# A minibinder for a MarR-type helix-turn-helix protein

The target, an HTH MarR-type domain-containing protein from Lentilactobacillus: MKNDQLGPLIKAVNTLFERELDNQLSAANDVPYLTGTQARLLGYLLTHEDTVVYQRDLENIFYLSRPTINGLVKRLRENHFITVLPSPEDKRFKQVQLTQKTREQMQAHQKDFETLFAQIEERMTQGMSQSDVQKFRELLELSVRNLQK

The starting minibinder: NEVEKLADEFLDKLDEFQRKFQKAIKAGNPEKAQKLMTRQTPRFEAFLKEVAEQNDDESDNKDMVQHAIHDYKQVMRRAQRRYKRLLKKLRNQ

Structure prediction before any mutation:
């Protein structure tokens, strides 16, 4: 019996997205063993090295609560994947950067990290027009905001 | 905040598991890998019990707990797959 309720569909898409992410991360033997969330954060930093990434902004980028982001960043720092330091532009804010070792490790598999999410998203949106994808994004963002109230 | 502390401690142990498990897999040591995996179930159950005992309904704390549960399940699924691949590789030697 086909389920036409939105909740089960959202759960199915998330489950399948996470499974594909796990499959690709598990296939790389010489890449650090990372959770999907850790890989998303580190991949984001790798593709945004030309900008200052503030720890506080990660909440909105990843749709995670502040304490979840704080714990994630703390653990990545303690395991030497990232550094956290005062921003040169404003010392009140903490910026997050990849360590040199992590950058080198990820660059050894750069295609896998840089295209990982894009490839999954391309597969997920196959058959959707560019305007449909844009509308899909807008409606998802609205749904997130409604549930955060 | 006690829920935040519990989640952090649990996730720290999960990260420790991942590092040790990776080493066991690379060393071709299925007995060590299996022991590490079996140790995680009681740690997860203790985490869930301790969180439940806090009776904390704050939404950010609930989010942290759900994130920790999600990460645990993902990590253990991946560990099982890597363990099975190791067993298959050793059988073929």
């Amino acid at each position: 019996m086909k389920n036409d309720q939105l909740g089960p569909l959202i759960k199915a898409v998330n489950t399948l997205f996470e499974r594909e992410l796990d499959n690709q991360l598990s296939a790389a033997n010489d890449v650090p063993y990372l959770t999907g969330t850790q890989a998303r954060l580190l991949g984001y930093l790798l593709t945004h090295e030309d900008t200052v990434v503030y720890q506080r902004d990660l909440e909105n980028i990843f749709y995670l609560s502040r304490p979840t982001i704080n714990g994630l960043v703390k653990r990545l720092r303690e395991n030497h994947f990232i550094t956290v330091l005062p921003s040169p532009e404003d010392k009140r804010f903490k910026q997050v950067q990849l360590t040199q070792k992590t950058r080198e490790q990820m660059q050894a598999h750069q295609k896998d990290f840089e295209t990982l999410f894009a490839q999954i998203e391309e597969r997920m949106t196959q058959g959707m027009s560019q305007s449909d994808v844009q509308k899909f994004r807008e409606l998802l963002e609205l749904s997130v905001r409604n549930l955060q109230k | 905040n006690e829920v935040e502390k519990l989640a952090d401690e649990f996730l720290d142990k999960l990260d420790e598991f991942q590092r040790k498990f990776q080493k066991a897999i690379k060393a071709g040591n299925p007995e060590k890998a299996q022991k590490l995996m079996t140790r995680q179930t009681p740690r997860f159950e203790a985490f869930l019990k301790e969180v439940a005992e806090q009776n904390d309904d704050e939404s950010d704390n609930k989010d942290m707990v759900q994130h920790a549960i999600h990460d645990y399940k993902q990590v253990m699924r991946r560990a099982q797959r890597r363990y099975k691949r190791l067993l298959k590789k050793l059988r073929n030697q």

The binder's helix 3 runs from target Ser65, Pro67 and Thr68, past Tyr33 to Thr37, to Asp22 and Ser26. Its helix 1 meets target Lys74, Arg75 and Asn79. All structures and outcomes here are model predictions, so experiments could disagree. Each variant is compared with the parent sequence, the best design up to that point.

## The ends of helix 3

R81M is predicted to be tolerated, with little change. Binder Arg81 only grazes target Asp22, Asn23 and Ser26, so there is probably little to lose, and methionine settles against Asn23. The parent sequence stays.

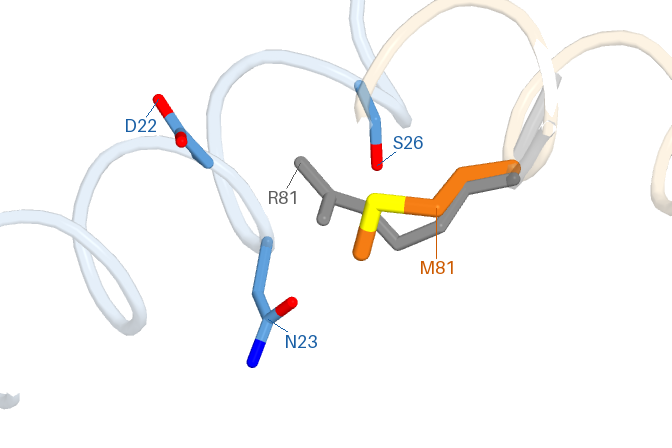
R81M near target Asp22, Asn23 and Ser26, with the old side chain gray, the new one orange and target residues blue. Dashes in these pictures mark polar contacts in a single prediction; a bond that most other predictions lack is treated as absent in the text.

D63R comes out behind in the prediction and is dropped. Binder Asp63 hydrogen-bonds to target Ser65, including its backbone, and Thr68. The arginine variant cannot be placed reliably, plausibly because a long, positive donor suits these partners less well than a carboxylate.

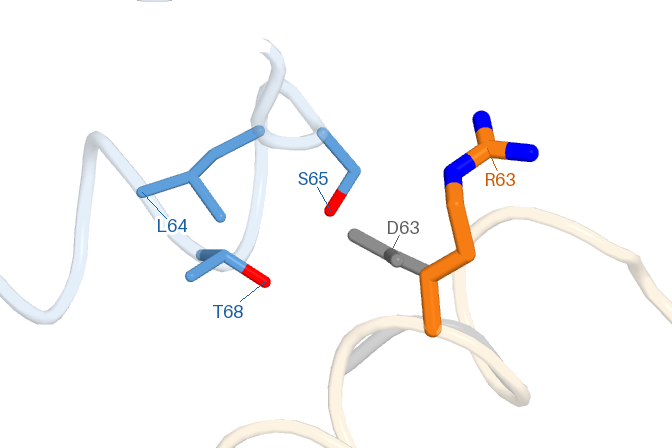
D63R with target Leu64, Ser65 and Thr68.

## Facing target Asp22 and Ser26

D60T with Q74S has a roughly neutral predicted effect and is not kept. Binder Thr60 rests on target Pro67 as the aspartate did. Binder Ser74 trades glutamine's hydrogen bond to the target Gly36 backbone for one to Asp22, which may compensate, although binder Arg78 loses its salt bridge there.

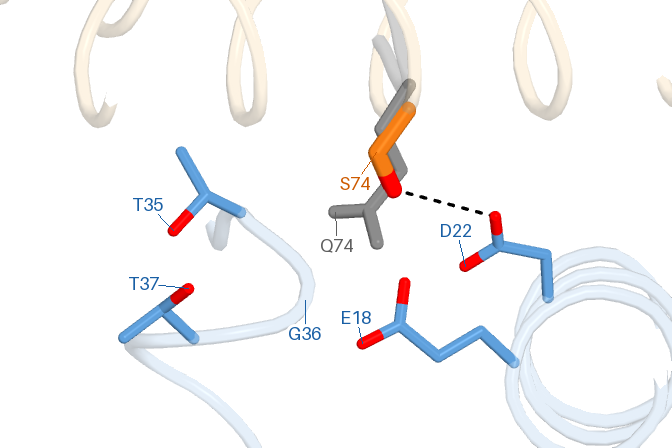
Q74S with target Glu18, Asp22, Thr35, Gly36 and Thr37.

Combining D15E, D60E, R78K and R81F gives what is expected to be a weaker binder, so the parent sequence stands. Binder Arg78 ordinarily pairs with target Asp22, lies against Ser26 and Tyr33, and hydrogen-bonds to the Leu34 backbone. Lysine may not reproduce this network, but with no dependable model of the complex, no single substitution can be blamed.

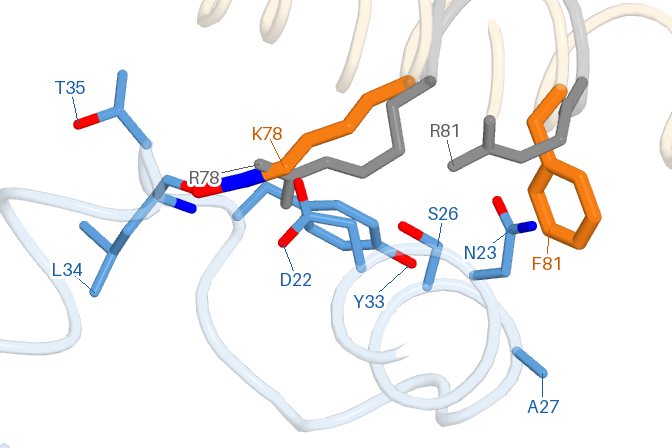
R78K and R81F with target Asp22, Asn23, Ser26, Ala27, Tyr33, Leu34 and Thr35.

For R82F, the predicted effect is positive. Binder Arg82 merely brushes target Tyr33, whereas phenylalanine packs against Ser26, and binder Arg78 and Arg81 gain polar contacts with target Ser26 and Asp22, respectively. The ring may offer a firmer packing surface than flexible arginine. This variant becomes the parent sequence.

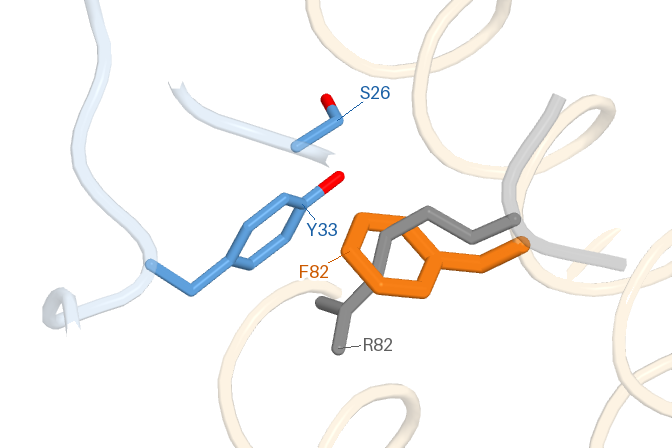
R82F with target Ser26 and Tyr33.

## Across helices 1 and 3

Together, D15E, D60S, M64E and Q74R are predicted to be severely damaging and are discarded. The substitutions alter binder Asp15 at target Arg75 and Asn79, put a charge where binder Met64 covers target Pro67, and replace the glutamine bonded to target Gly36. The binding arrangement becomes too uncertain to identify a cause.

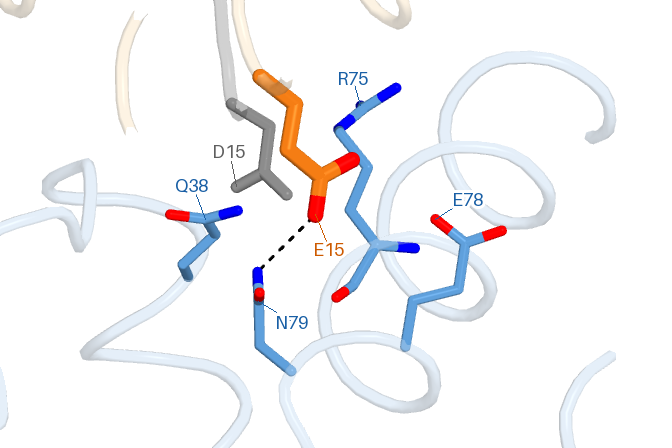
D15E with target Gln38, Arg75, Glu78 and Asn79.

The variant with Q18V, R19Y, R78H and R85L falls far behind in the prediction and is set aside. Binder Val18 still touches target Tyr33, but Tyr19 loses the hydrogen bond to target Asn79. Binder His78 and Leu85 give up bonds to the target backbone at Leu34 and Ser26, respectively. These polar losses could add up, though none is isolated.

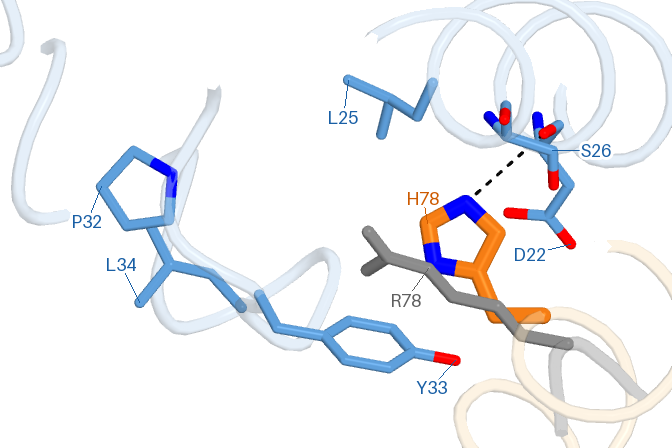
R78H with target Asp22, Leu25, Ser26, Pro32, Tyr33 and Leu34.

## Around target Thr35 and Thr68

With M64Y and D71E, the design is expected to be a stronger binder. Binder Tyr64 extends methionine's packing on target Pro67 to Thr68 and hydrogen-bonds to Arg75. Binder Glu71, longer than aspartate, adds a hydrogen bond to target Thr35. Either or both may outweigh the hydrogen bonds that binder Asp63 loses. Both enter the parent sequence.

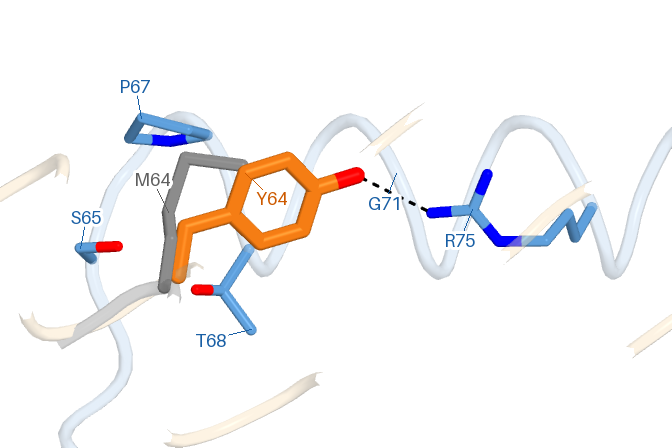
M64Y with target Ser65, Pro67, Thr68, Gly71 and Arg75.

L48K plus D63E is predicted to be tolerated, without a clear gain, and is not retained. Binder position 48, in helix 2, has no lasting target contact either way. Binder Glu63 restores hydrogen bonds to target Ser65 and Thr68 and packs against Leu64. These added contacts do not explain the flat outcome.

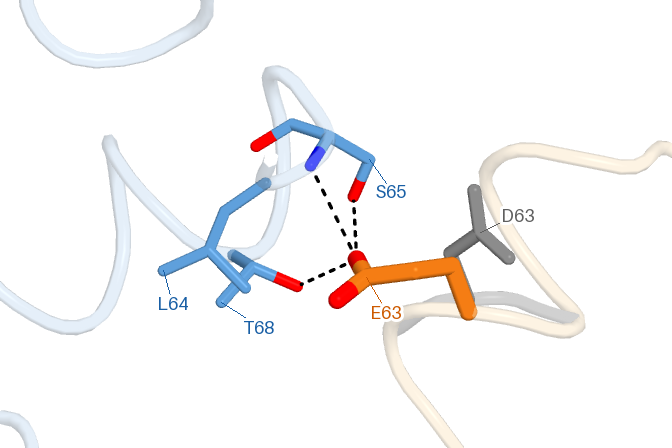
D63E with target Leu64, Ser65 and Thr68.

H67V has a strongly negative predicted effect and is rejected. Binder His67 nestles against target Thr37, Thr68 and Leu72, while the valine variant has no trustworthy placement. Valine is probably too short to fill this space, and its branching near the backbone is also unfavorable in helices.

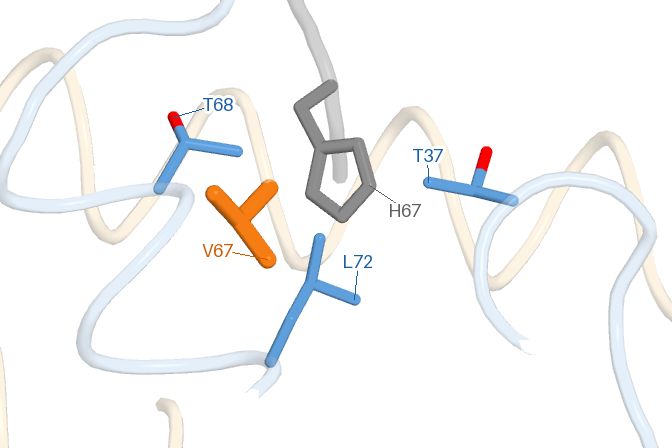
H67V with target Thr37, Thr68 and Leu72.

H70S with F82H comes out about level in the prediction, leaving the parent sequence unchanged. Binder Ser70 loses histidine's hydrogen bond to target Glu18, and binder His82 keeps contact with target Tyr33 but not Ser26. Those contacts may be dispensable, or offset by new bonds from binder Asp60 and Asp63 to target Ser65.

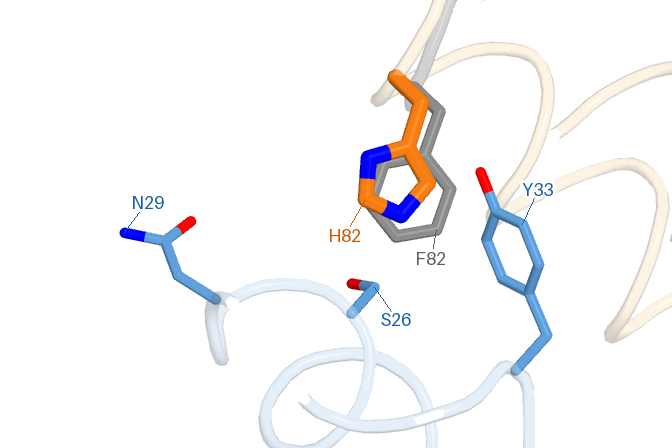
F82H with target Ser26, Asn29 and Tyr33.

The combination of Q22I, D63T, Y64H and E71N is expected to be a much weaker binder and goes no further. Binder His64 still packs on target Pro67 and Thr68, but hydrogen-bonds to Thr68 instead of Arg75. Binder Asn71 scarcely reaches target Thr35. Lost reach is a plausible cause, although the other substitutions may contribute.

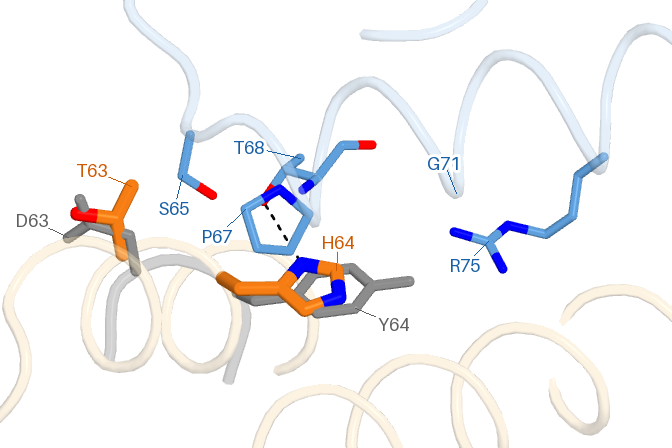
Y64H and D63T with target Ser65, Pro67, Thr68, Gly71 and Arg75.

## From target Arg75 to the Leu34 loop

As a group, N29D, D63E, H67Y and R78Q are predicted to be advantageous. Binder Tyr67 packs on target Thr68 and Leu72 and adds a hydrogen bond to Arg75, while binder Glu63 again engages target Ser65 and Thr68. Binder Gln78 replaces the salt bridge to target Asp22 with a hydrogen bond and keeps the Leu34 backbone bond. Binder position 29, in a loop, makes no persistent contact.

Helix 1 also gains packing on target Val31 and Pro32, and binder Asp15 takes over from Asp8 and Asp12 in pairing with target Arg75. The credit cannot be divided, and the whole set joins the parent sequence.

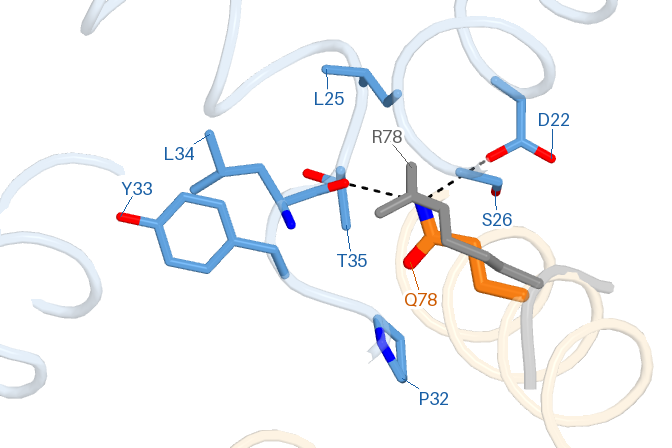
R78Q with target Asp22, Leu25, Ser26, Pro32, Tyr33, Leu34 and Thr35.

For E71W with R85T, the predicted effect is sharply negative, and neither is kept. Binder Trp71 packs on target Thr35, Gln38 and Leu72, but sacrifices glutamate's hydrogen bond to Thr35 and salt bridge to Arg75. Binder Thr85 loses arginine's bonds to the target backbone at Ser26 and Asn29. The new packing apparently cannot repay the combined losses.

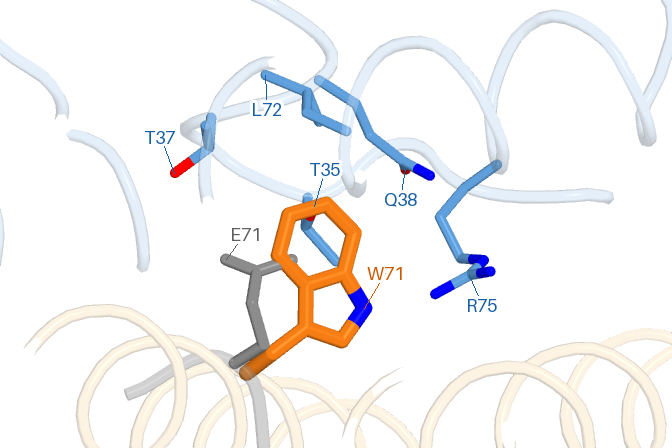
E71W with target Thr35, Thr37, Gln38, Leu72 and Arg75.

E4R, F21Y, N61Q and Y67I together come out far behind in the prediction, and the parent sequence remains. No reliable complex emerges. Binder Ile67 lacks the ring and hydroxyl that meet target Thr68, Leu72 and Arg75, echoing the valine result, but altering binder Phe21 against target Pro32, or the other positions, could also matter.

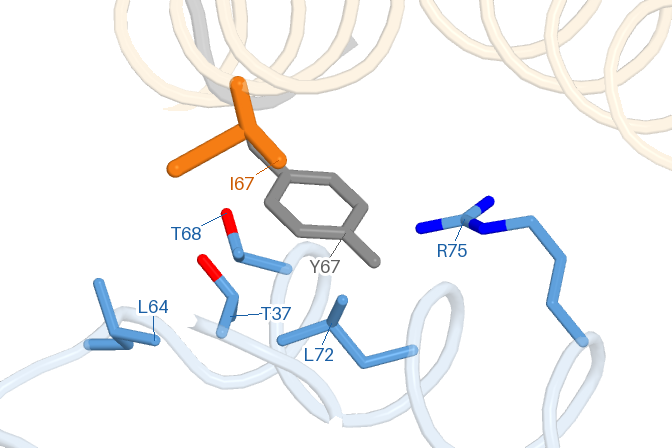
Y67I with target Thr37, Leu64, Thr68, Leu72 and Arg75.

Q74L is predicted to be damaging and is not adopted. Binder Leu74 still packs on target Thr35 but cannot hydrogen-bond to the Gly36 backbone, and binder Gln78 and Arg81 lose polar contacts with target Asp22. Since serine was tolerated alongside D60T and found another partner, this position appears to favor a side chain able to hydrogen-bond.

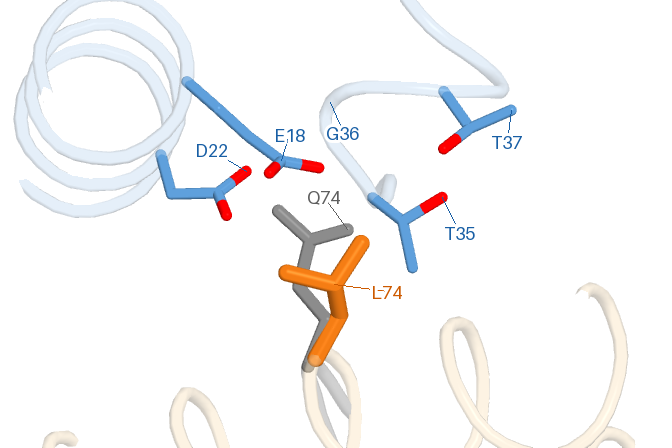
Q74L with target Glu18, Asp22, Thr35, Gly36 and Thr37.

## The whole interface

The best design carries N29D, D63E, M64Y, H67Y, D71E, R78Q and R82F, and is expected to be a much stronger binder than the start, with a confidently modelled interface.

Its sequence: NEVEKLADEFLDKLDEFQRKFQKAIKAGDPEKAQKLMTRQTPRFEAFLKEVAEQNDDESDNKEYVQYAIHEYKQVMRQAQRFYKRLLKKLRNQ

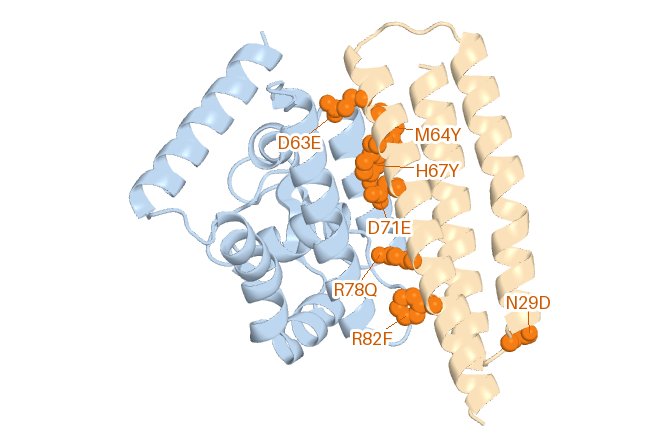
The final complex, with the target pale blue, the binder pale orange and side chains that differ from the start as orange spheres.

The predictions favor rings at binder positions 64 and 67, covering target Pro67, Thr68 and Leu72, and at 82, beside target Ser26 and the following loop. They favor carboxylates at binder 63, for target Ser65 and Thr68, and at 71, for target Thr35 and Arg75. Binder helix 1 supports these with Asp15 at target Arg75, Arg19 at target Asn79, and packing on target Val31 and Pro32.

Toward the end of helix 3, the favored binder residues are hydrogen-bond donors: Gln74, Gln78 and Arg85 reach the target backbone, while Arg77 and Arg81 pair with target Asp22. The clearest things to avoid are arginine at binder 63, valine at 67 and leucine at 74. Losing the polar contacts at binder 71 or 85 also looks risky, though that evidence comes only from combined substitutions.